Fitting a nanobody to the helical face of a HEPN domain protein

How do you grip a surface made largely of hydrocarbon? The site we are looking at, on a HEPN domain-containing protein from Desulfosarcina, is mostly helical, with leucines, alanines and aromatic rings lying alongside a few charged side chains. A binder has to cover the nonpolar parts closely, avoid overcrowding, and find partners for any polar groups it takes out of water.

Here is the target sequence, which may be one domain of the protein: MQYCPTCKALLKGNRICKRCRTDVSKALEAAEQAQAHLKLAAEAYTDNRFETMLHHARRAFSLHRTRSSRRLLACAALLQENFELALLTWKASMTVLKEK

And here is the starting nanobody: EVQLVESGGGLVQPGGSLRLSCAASGRTFSLYAVGWFRQAPGKGRELVASIRSSGGSTYYPDSVEGRFTISRDNAKRMVYLQMNSLRAEDTAVYYCAAAWVLGLFNMSFYWGQGTQVTVSS

The two are predicted to dock like this:
């Protein structure tokens, strides 16, 4: 996690944001747990275990909402034939990109 | 890349039928899952049918189950939506959409331009 979740300042590895003084330790732990779920989803994807992939994609996204976790969730949803979840999640990832 | 063009919309009386077509152009159409969405005035788009790239597995929400049927012909690059027992609440613009997973974090996704269906007595 590069940016403070409260004020968006660069954290530069600090657990307390220098701009707004927010303690981001719990957010850093959640991001680490989300990364672990991304890795497990990737393993499930290579093994064609798409139900397991979707489970981990949902966990990763719930813990840390990033472009990567959102895109992973969309792809896992499509592979599990949840076309509506896939399209809505994918569309949201493109909207965020376009706005920035 | 895939381009999608819908056709077959129109005005129909309640209880009537329409068959929508979605013509796809581009390579690898057989790899795409396809869905039909509709959007009524002032509402968001809702999925009304989807079909796997192979044509075997389909999905319908309860609001259209038993009345709508999706099918595909990969050789002709066509997807169809047969709509029977139409009701006023089926009035909407109907969109064809296609999607395919390219990798762990990437998929291709395309919308058509839409075709109007109006159910009016």
């Amino acid at each position: 996690m590069q940016y403070c979740p409260t004020c968006k300042a660069l954290l530069k590895g600090n657990r307390i944001c220098k701009r707004c003084r927010t303690d981001v330790s719990k957010a850093l732990e959640a991001a680490e747990q989300a990364q672990a779920h991304l890795k497990l989803a990737a393993e499930a994807y290579t093994d064609n275990r798409f139900e397991t992939m979707l489970h981990h994609a949902r966990r990763a996204f719930s813990l840390h909402r990033t472009r990567s976790s959102r895109r992973l969730l969309a792809c896992a949803a499509l592979l599990q034939e949840n076309f509506e979840l896939a399209l809505l999640t994918w569309k949201a990832s493109m909207t965020v990109l376009k706005e920035k | 890349e895939v381009q999608l063009v819908e056709s077959g919309g129109g005005l129909v009386q309640p209880g009537g039928s329409l068959r929508l077509s979605c013509a796809a152009s581009g390579r690898t159409f057989s790899l795409y899952a396809v869905g039909w969405f509709r959007q009524a005035p002032g509402k968001g788009r809702e999925l009304v049918a989807s079909i796997r790239s192979s044509g075997g597995s389909t999905y319908y929400p309860d609001s259209v189950e038993g009345r709508f049927t999706i099918s595909r012909d990969n050789a002709k690059r066509m997807v169809y939506l047969q709509m029977n027992s139409l009701r006023a609440e089926d009035t909407a613009v109907y969109y064809c959409a296609a999607a395919w997973v390219l990798g762990l974090f990437n998929m291709s996704f395309y919308w058509g331009q839409g075709t109007q269906v109006t159910v009016s007595s």

Residues are numbered sequentially along each chain, with no antibody numbering scheme. Every structure and every effect on binding you will meet comes from a computer prediction, and none from a laboratory measurement.

At the outset, the nanobody's CDR3 loop lies across the target's helices, while CDR2 reaches a target loop at Glu81. A script picks the mutations, and each design is built on and compared with the best so far, which we will call the baseline.

Design 1. Predicted binding by the variant with V34T and G35Y, both in CDR1, trails that of the baseline. Binder Val34 and Gly35 only graze the target's Phe83. Thr34 finds no steady partner, while Tyr35 reaches target Leu78, Phe83 and Leu87, but binder Ala33 loses Phe83. The ring may be crowding its neighbours, though we cannot separate the two mutations.

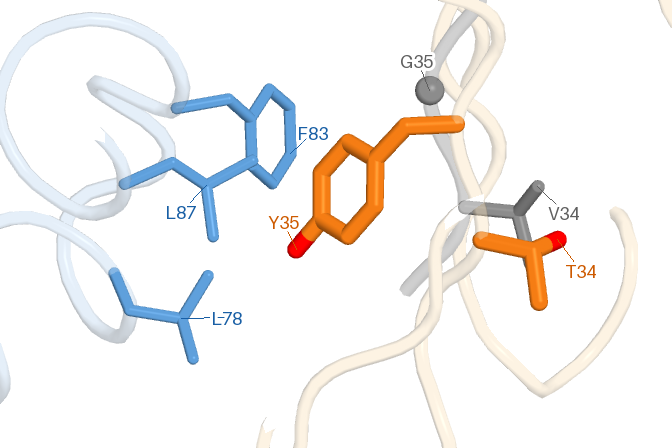
G35Y and V34T near target Leu78, Phe83 and Leu87, with old side chains in gray, new ones in orange and target residues in blue. Here and below, any dashes link polar atoms that lie close in one sampled model; the text counts only contacts that most of the models share.

Design 2. Modeling suggests that, upon S50I in CDR2 and F105N in CDR3, the binder loses a great deal of affinity. In the baseline, binder Ser50 rests against target Phe83, and Phe105 lies on target Ser68 and Leu72 while its backbone hydrogen-bonds to Arg71. The variant cannot be placed reliably, so we have no new contacts to read. Added bulk at 50 or the lost ring at 105 could be responsible.

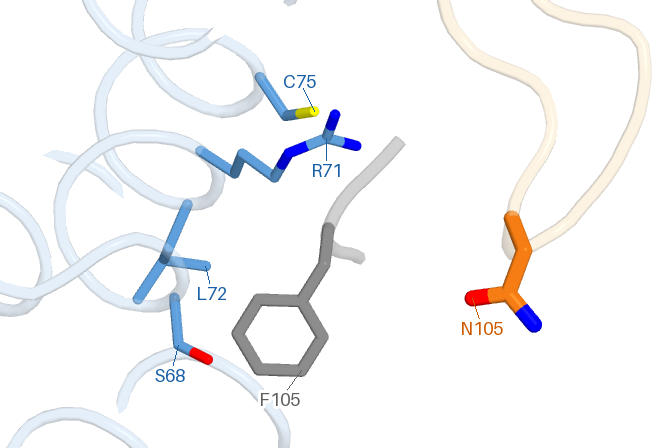
F105N, overlaid on the baseline's pose, beside target Ser68, Arg71, Leu72 and Cys75.

Design 3. With A97Q introduced at the base of CDR3, the predicted affinity falls. Binder Ala97 just brushes target Phe83 and Leu87. Glutamine presses on Leu87, and farther along the loop Phe105 loses its backbone hydrogen bond to target Arg71. A longer, polar side chain probably sits poorly against this hydrocarbon and may shift the loop.

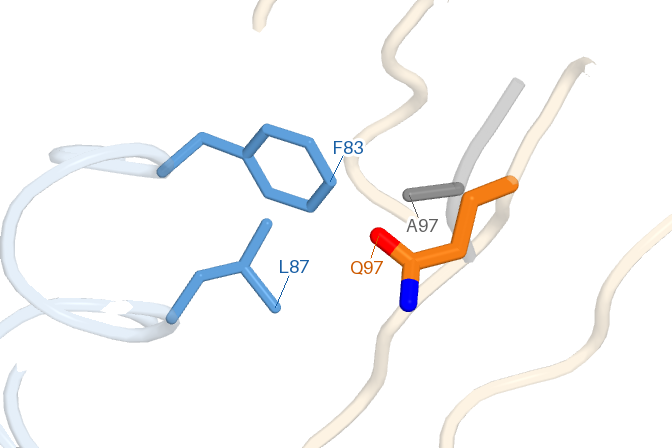
A97Q beside target Phe83 and Leu87.

Design 4. According to the prediction, F105A makes the binder worse at holding the target. Alanine keeps the backbone hydrogen bond to target Arg71 and touches Arg71 and Leu72, but gives up Ser68. Since that bond survives, the likely cost is the side chain itself: a methyl group covers far less of the helix than a phenyl ring.

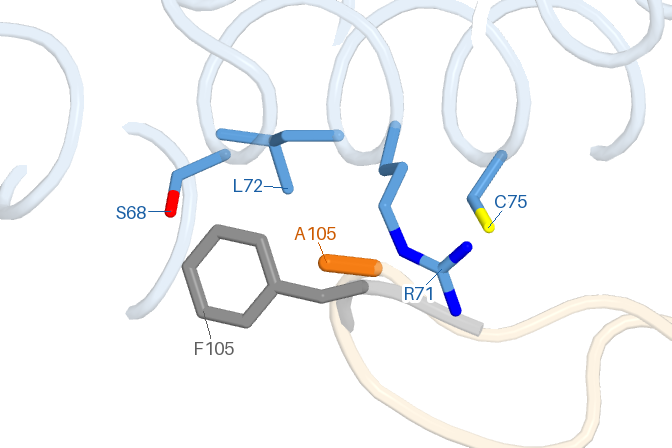
F105A against target Ser68, Arg71, Leu72 and Cys75.

Design 5. Binding by the variant with V101I and F105Q, both in CDR3, is predicted to fall far short of the baseline's. Binder Ile101 meets the same target residues as valine, namely Cys75, Leu78 and Leu79. Gln105 keeps only Leu72, losing Ser68 and the hydrogen bond to Arg71. The contacts point toward the polar amide at 105, although isoleucine is not tested alone.

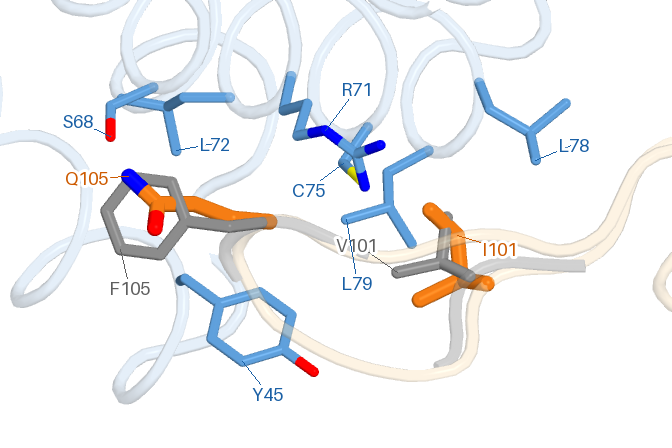
V101I and F105Q among target Ser68, Arg71, Leu72, Cys75, Leu78 and Leu79.

Design 6. Upon G35L and R52K, the modeled binder loses affinity. In CDR2, Lys52 still touches target Glu81 but lacks arginine's salt bridge. Leu35 settles against target Phe83, while binder Phe37 and Ala99 lose that ring and Phe109 loses target Trp90. Either mutation could matter, but once again a side chain at 35 gains contact as other residues give theirs up.

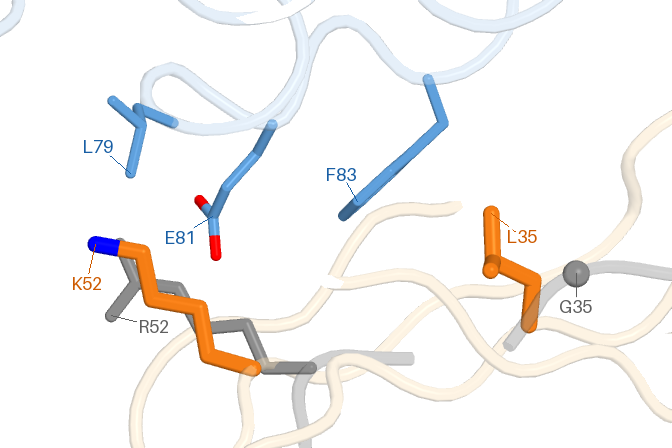
R52K and G35L near target Leu79, Glu81 and Phe83.

Design 7. With A33S in CDR1 and F109L in CDR3, the predicted affinity rises, and this pair becomes our baseline. Binder Ser33 touches target Phe83 just as alanine does, and Leu109 takes over phenylalanine's contacts with target Leu87 and Trp90. Leucine keeps the position nonpolar and might fit more comfortably, but unchanged partners neither explain the gain nor tell us which mutation earns it.

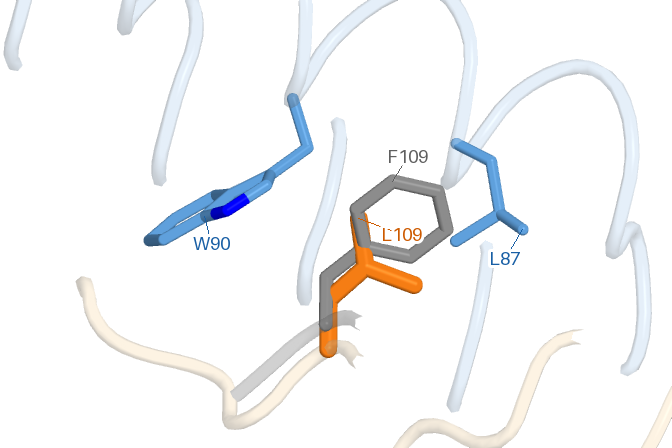
F109L against target Leu87 and Trp90.

Design 8. The prediction is that W100R, in CDR3, makes the binder better at holding the target, so we carry it forward. Tryptophan and arginine alike make only glancing contact with target Leu78. Removing a large ring that is hardly used might help the loop, but the contacts offer no explanation.

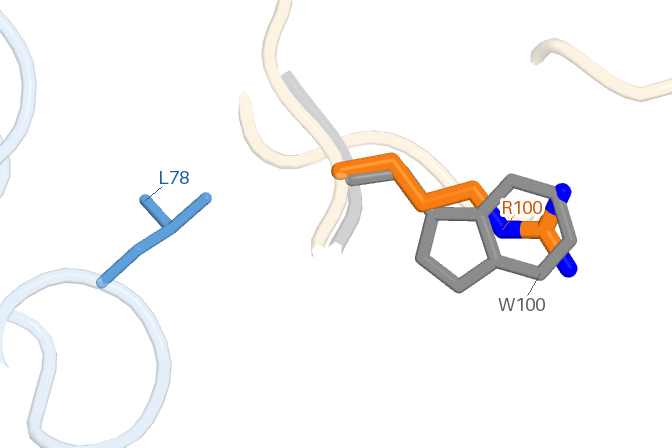
W100R near target Leu78.

Design 9. Predicted binding by the G35D variant trails far behind that of the baseline. Where glycine leaves room, aspartate pushes against target Phe83 and Leu87, and binder Ala99 and Trp111 lose their respective contacts with those residues. This time the mutation stands alone. Crowding would fit all three replacements we have seen here, and burying a carboxylate against hydrocarbon probably adds to the cost.

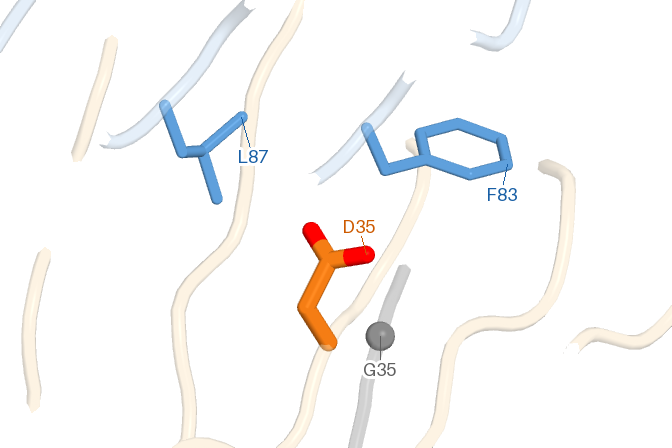
G35D beside target Phe83 and Leu87.

Design 10. Modeling suggests that, upon R52K alone, the binder retains its affinity, and the baseline stays as it is. Lysine remains against target Glu81 without the salt bridge, and binder Met107 loses target Ala74, Cys75 and Leu78. The salt bridge therefore looks dispensable, which shifts suspicion in design 6 toward G35L, although the baseline has changed since then.

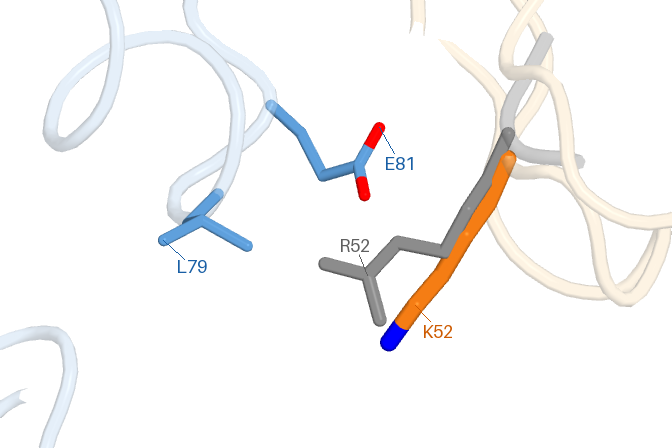
R52K near target Leu79 and Glu81.

Design 11. With S57V in CDR2 and R100L in CDR3, the computed affinity holds steady, and neither is kept. Valine has no hydroxyl, so binder Ser57's hydrogen bond to target Glu81 disappears. Leu100 stays as loosely associated with target Leu78 as arginine is. Unless the effects cancel, neither that hydrogen bond nor a positive charge at 100 is essential.

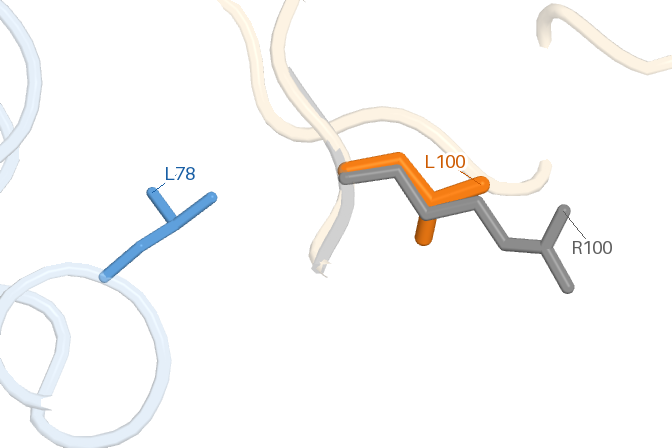
R100L near target Leu78.

Design 12. According to the prediction, F105M makes the binder no better or worse at holding the target, so phenylalanine stays. Methionine preserves its contacts with target Ser68 and Leu72, and also lies against Arg71, with a backbone hydrogen bond to it. Compare that with alanine. The position seems to need a sizeable nonpolar side chain, which does not have to be aromatic.

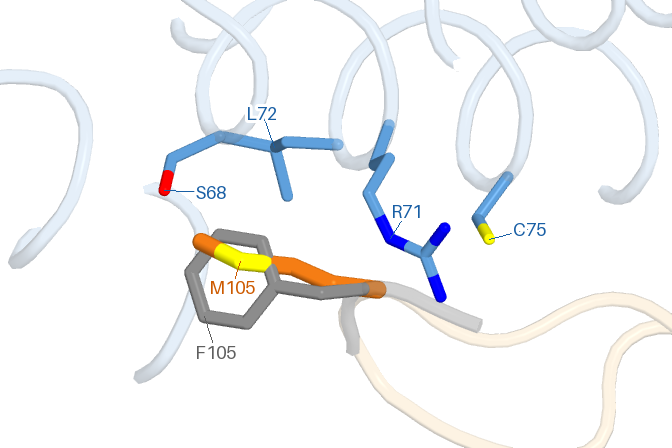
F105M against target Ser68, Arg71, Leu72 and Cys75.

Design 13. The variant with G35Y and F105D is predicted to bind far more weakly than the baseline. Binder Asp105 touches target Arg71 and Leu72 but leaves Ser68. Its backbone hydrogen-bonds to Arg71, as does binder Asn106, yet no salt bridge appears. Tyr35 meets target Phe83 and Leu87, while binder Ala99 loses Leu78 and Phe83, and Trp111 loses Leu87. Both mutations plausibly disrupt nonpolar packing, and the new hydrogen bonds do not compensate.

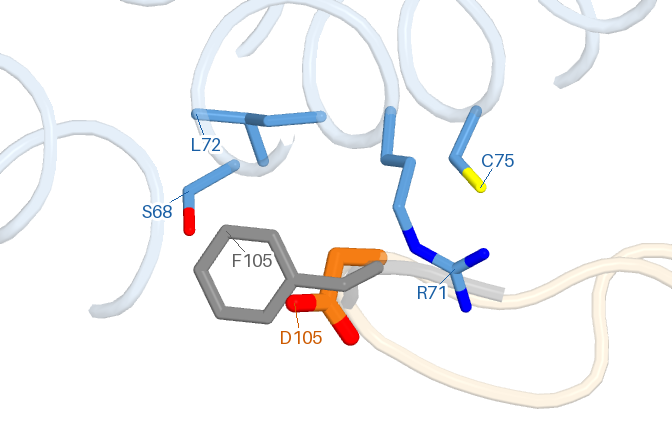
F105D against target Ser68, Arg71, Leu72 and Cys75.

Design 14. Upon L104P and M107L, both in CDR3, the binder retains its modeled affinity, and the baseline is unchanged. Pro104 keeps target Ala42 and Tyr45 but lets go of Leu72. Leu107 keeps target Ala74, Cys75 and Trp90 but loses Leu78, and binder Asn106 gains a hydrogen bond to Arg71. Both replacements are nonpolar, which may be why the pair is tolerated.

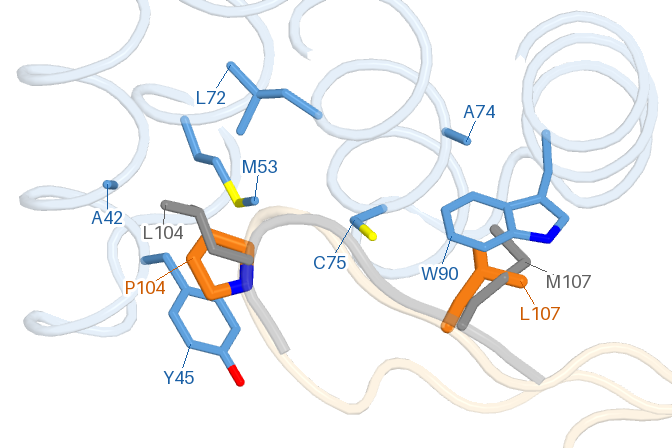
L104P and M107L among target Ala42, Tyr45, Leu72, Ala74, Cys75 and Trp90.

Design 15. With R52Y and L104P introduced, the predicted affinity rises, and both join the baseline. Binder Tyr52 trades the salt bridge for hydrogen bonds to the backbone of target Glu81 and Phe83, and lies against both residues. Pro104 again holds Ala42 and Tyr45 without Leu72. Binder Val101 gains target Tyr45, while Ala99 loses Leu78 and Met107 loses Ala74 and Cys75. Tyrosine may suit the target's loop and proline may stiffen CDR3, but neither is introduced alone.

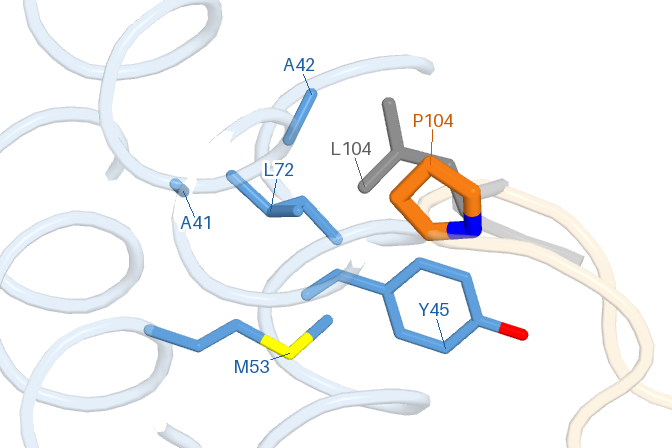
L104P near target Ala41, Ala42, Tyr45, Met53 and Leu72.

Design 16. The prediction is that L102F and F105N, both in CDR3, make the binder much worse at holding the target. Position 102 only skims target Tyr45 with either side chain, and binder Ser33 picks up target Phe83. Asn105 hydrogen-bonds to Arg71 and to the backbone of Leu72, but loses phenylalanine's packing on Leu38, Ser68 and Leu72. That exchange is the likelier cause, since every design with a polar residue at 105 has fared badly, albeit always with a second mutation.

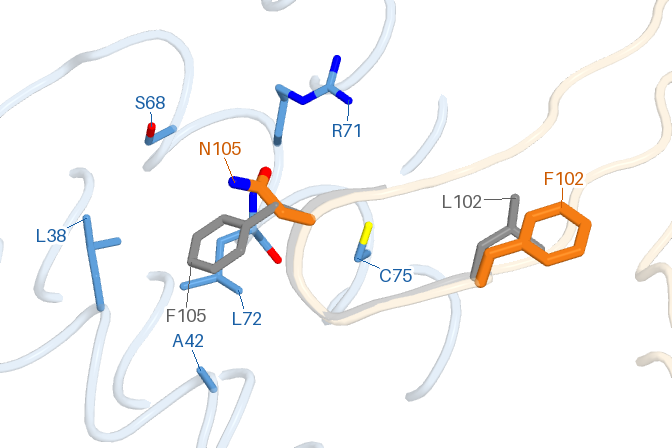
F105N and L102F near target Leu38, Ala42, Ser68, Arg71, Leu72 and Cys75.

Design 17. Predicted binding by the variant with P104Y and M107S falls far below that of the baseline. Binder Pro104 normally sits on target Ala42 and Tyr45, and Met107 on Leu78 and Trp90. The variant has no dependable placement, so we can only speculate: tyrosine may be too bulky, serine too small and polar, or both.

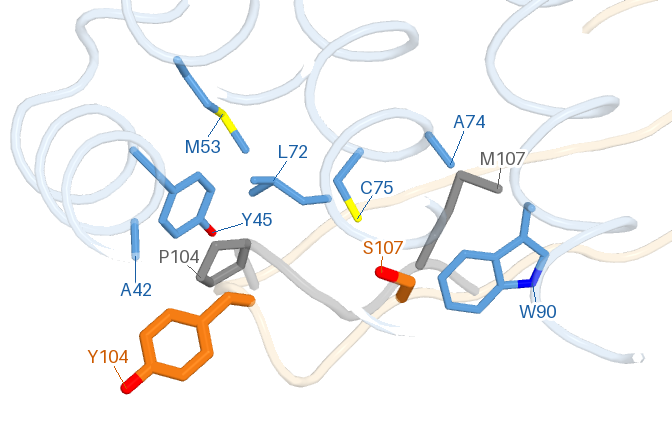
P104Y and M107S, overlaid on the baseline's pose, near target Ala42, Tyr45, Ala74, Cys75 and Trp90.

Design 18. Modeling suggests that, upon S57A, the binder retains its affinity, so we keep serine. Alanine cannot make serine's hydrogen bond to target Glu81 and scarcely reaches it, but binder Ser54 forms one instead. As design 11 also suggests, this particular bond appears to contribute little.

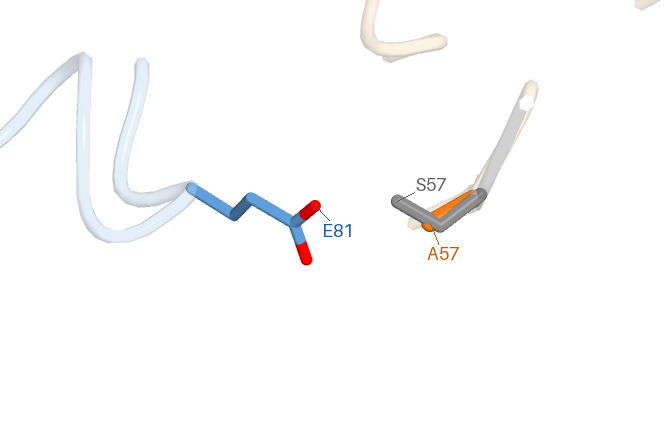
S57A beside target Glu81.

Design 19. With Y52H introduced, the predicted affinity holds steady, and tyrosine stays. Histidine touches target Glu81 but loses Phe83 and the hydrogen bonds to the target's backbone. Meanwhile, binder Ser33 gains Phe83 and Ala99 regains Leu78. Those contacts may compensate, but we should be wary of crediting the gain in design 15 to tyrosine's hydrogen bonds.

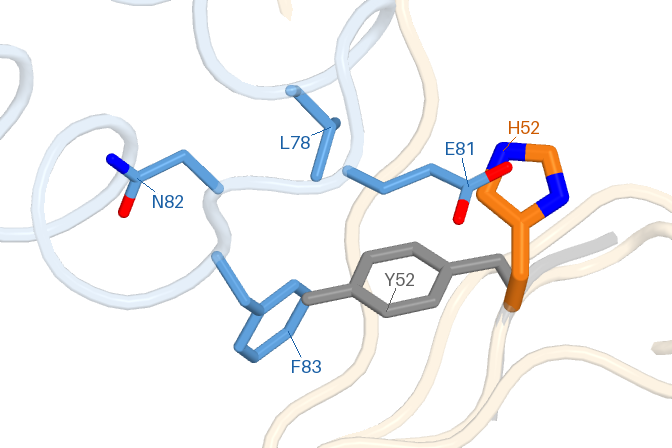
Y52H near target Leu78, Glu81, Asn82 and Phe83.

So the best design overall is design 15, carrying A33S, R52Y, W100R, L104P and F109L. It is predicted to bind far better than the starting nanobody, and its interface is modeled with confidence.

Here is its sequence: EVQLVESGGGLVQPGGSLRLSCAASGRTFSLYSVGWFRQAPGKGRELVASIYSSGGSTYYPDSVEGRFTISRDNAKRMVYLQMNSLRAEDTAVYYCAAARVLGPFNMSLYWGQGTQVTVSS

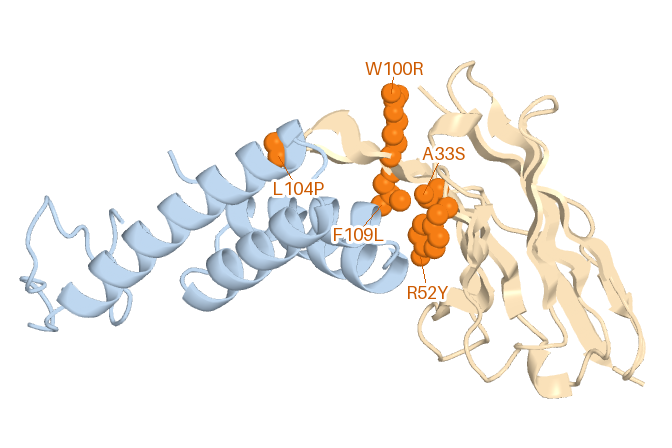
The final complex, with the target in pale blue, the binder in pale orange and side chains that differ from the start as orange spheres.

What, then, does this target want? The predictions favor a largely nonpolar CDR3. Binder position 105, over target Leu38, Ser68 and Leu72, does best with a large hydrophobic side chain, phenylalanine or methionine. Val101 covers target Tyr45, Cys75, Leu78 and Leu79. Proline or leucine serves at 104, against Ala42 and Tyr45, and methionine or perhaps leucine at 107, against Trp90. Binder Phe37, Leu109 and Trp111 gather on target Leu87, while the small Ser50 and Ala99 meet Phe83.

Around target Glu81, the predictions are more permissive. The best design has Tyr52 and Ser57 there, but histidine and alanine, respectively, do about as well, and no single polar bond from these positions appears essential. At 100, arginine is favored over tryptophan, for reasons the contacts do not show.

Finally, the predictions favor leaving room near target Phe83 and Leu87, with glycine at binder position 35 and alanine at 97. Avoid adding bulk or charge there, avoid small or polar side chains at 105, and be cautious about any new contact that comes at the expense of existing nonpolar packing.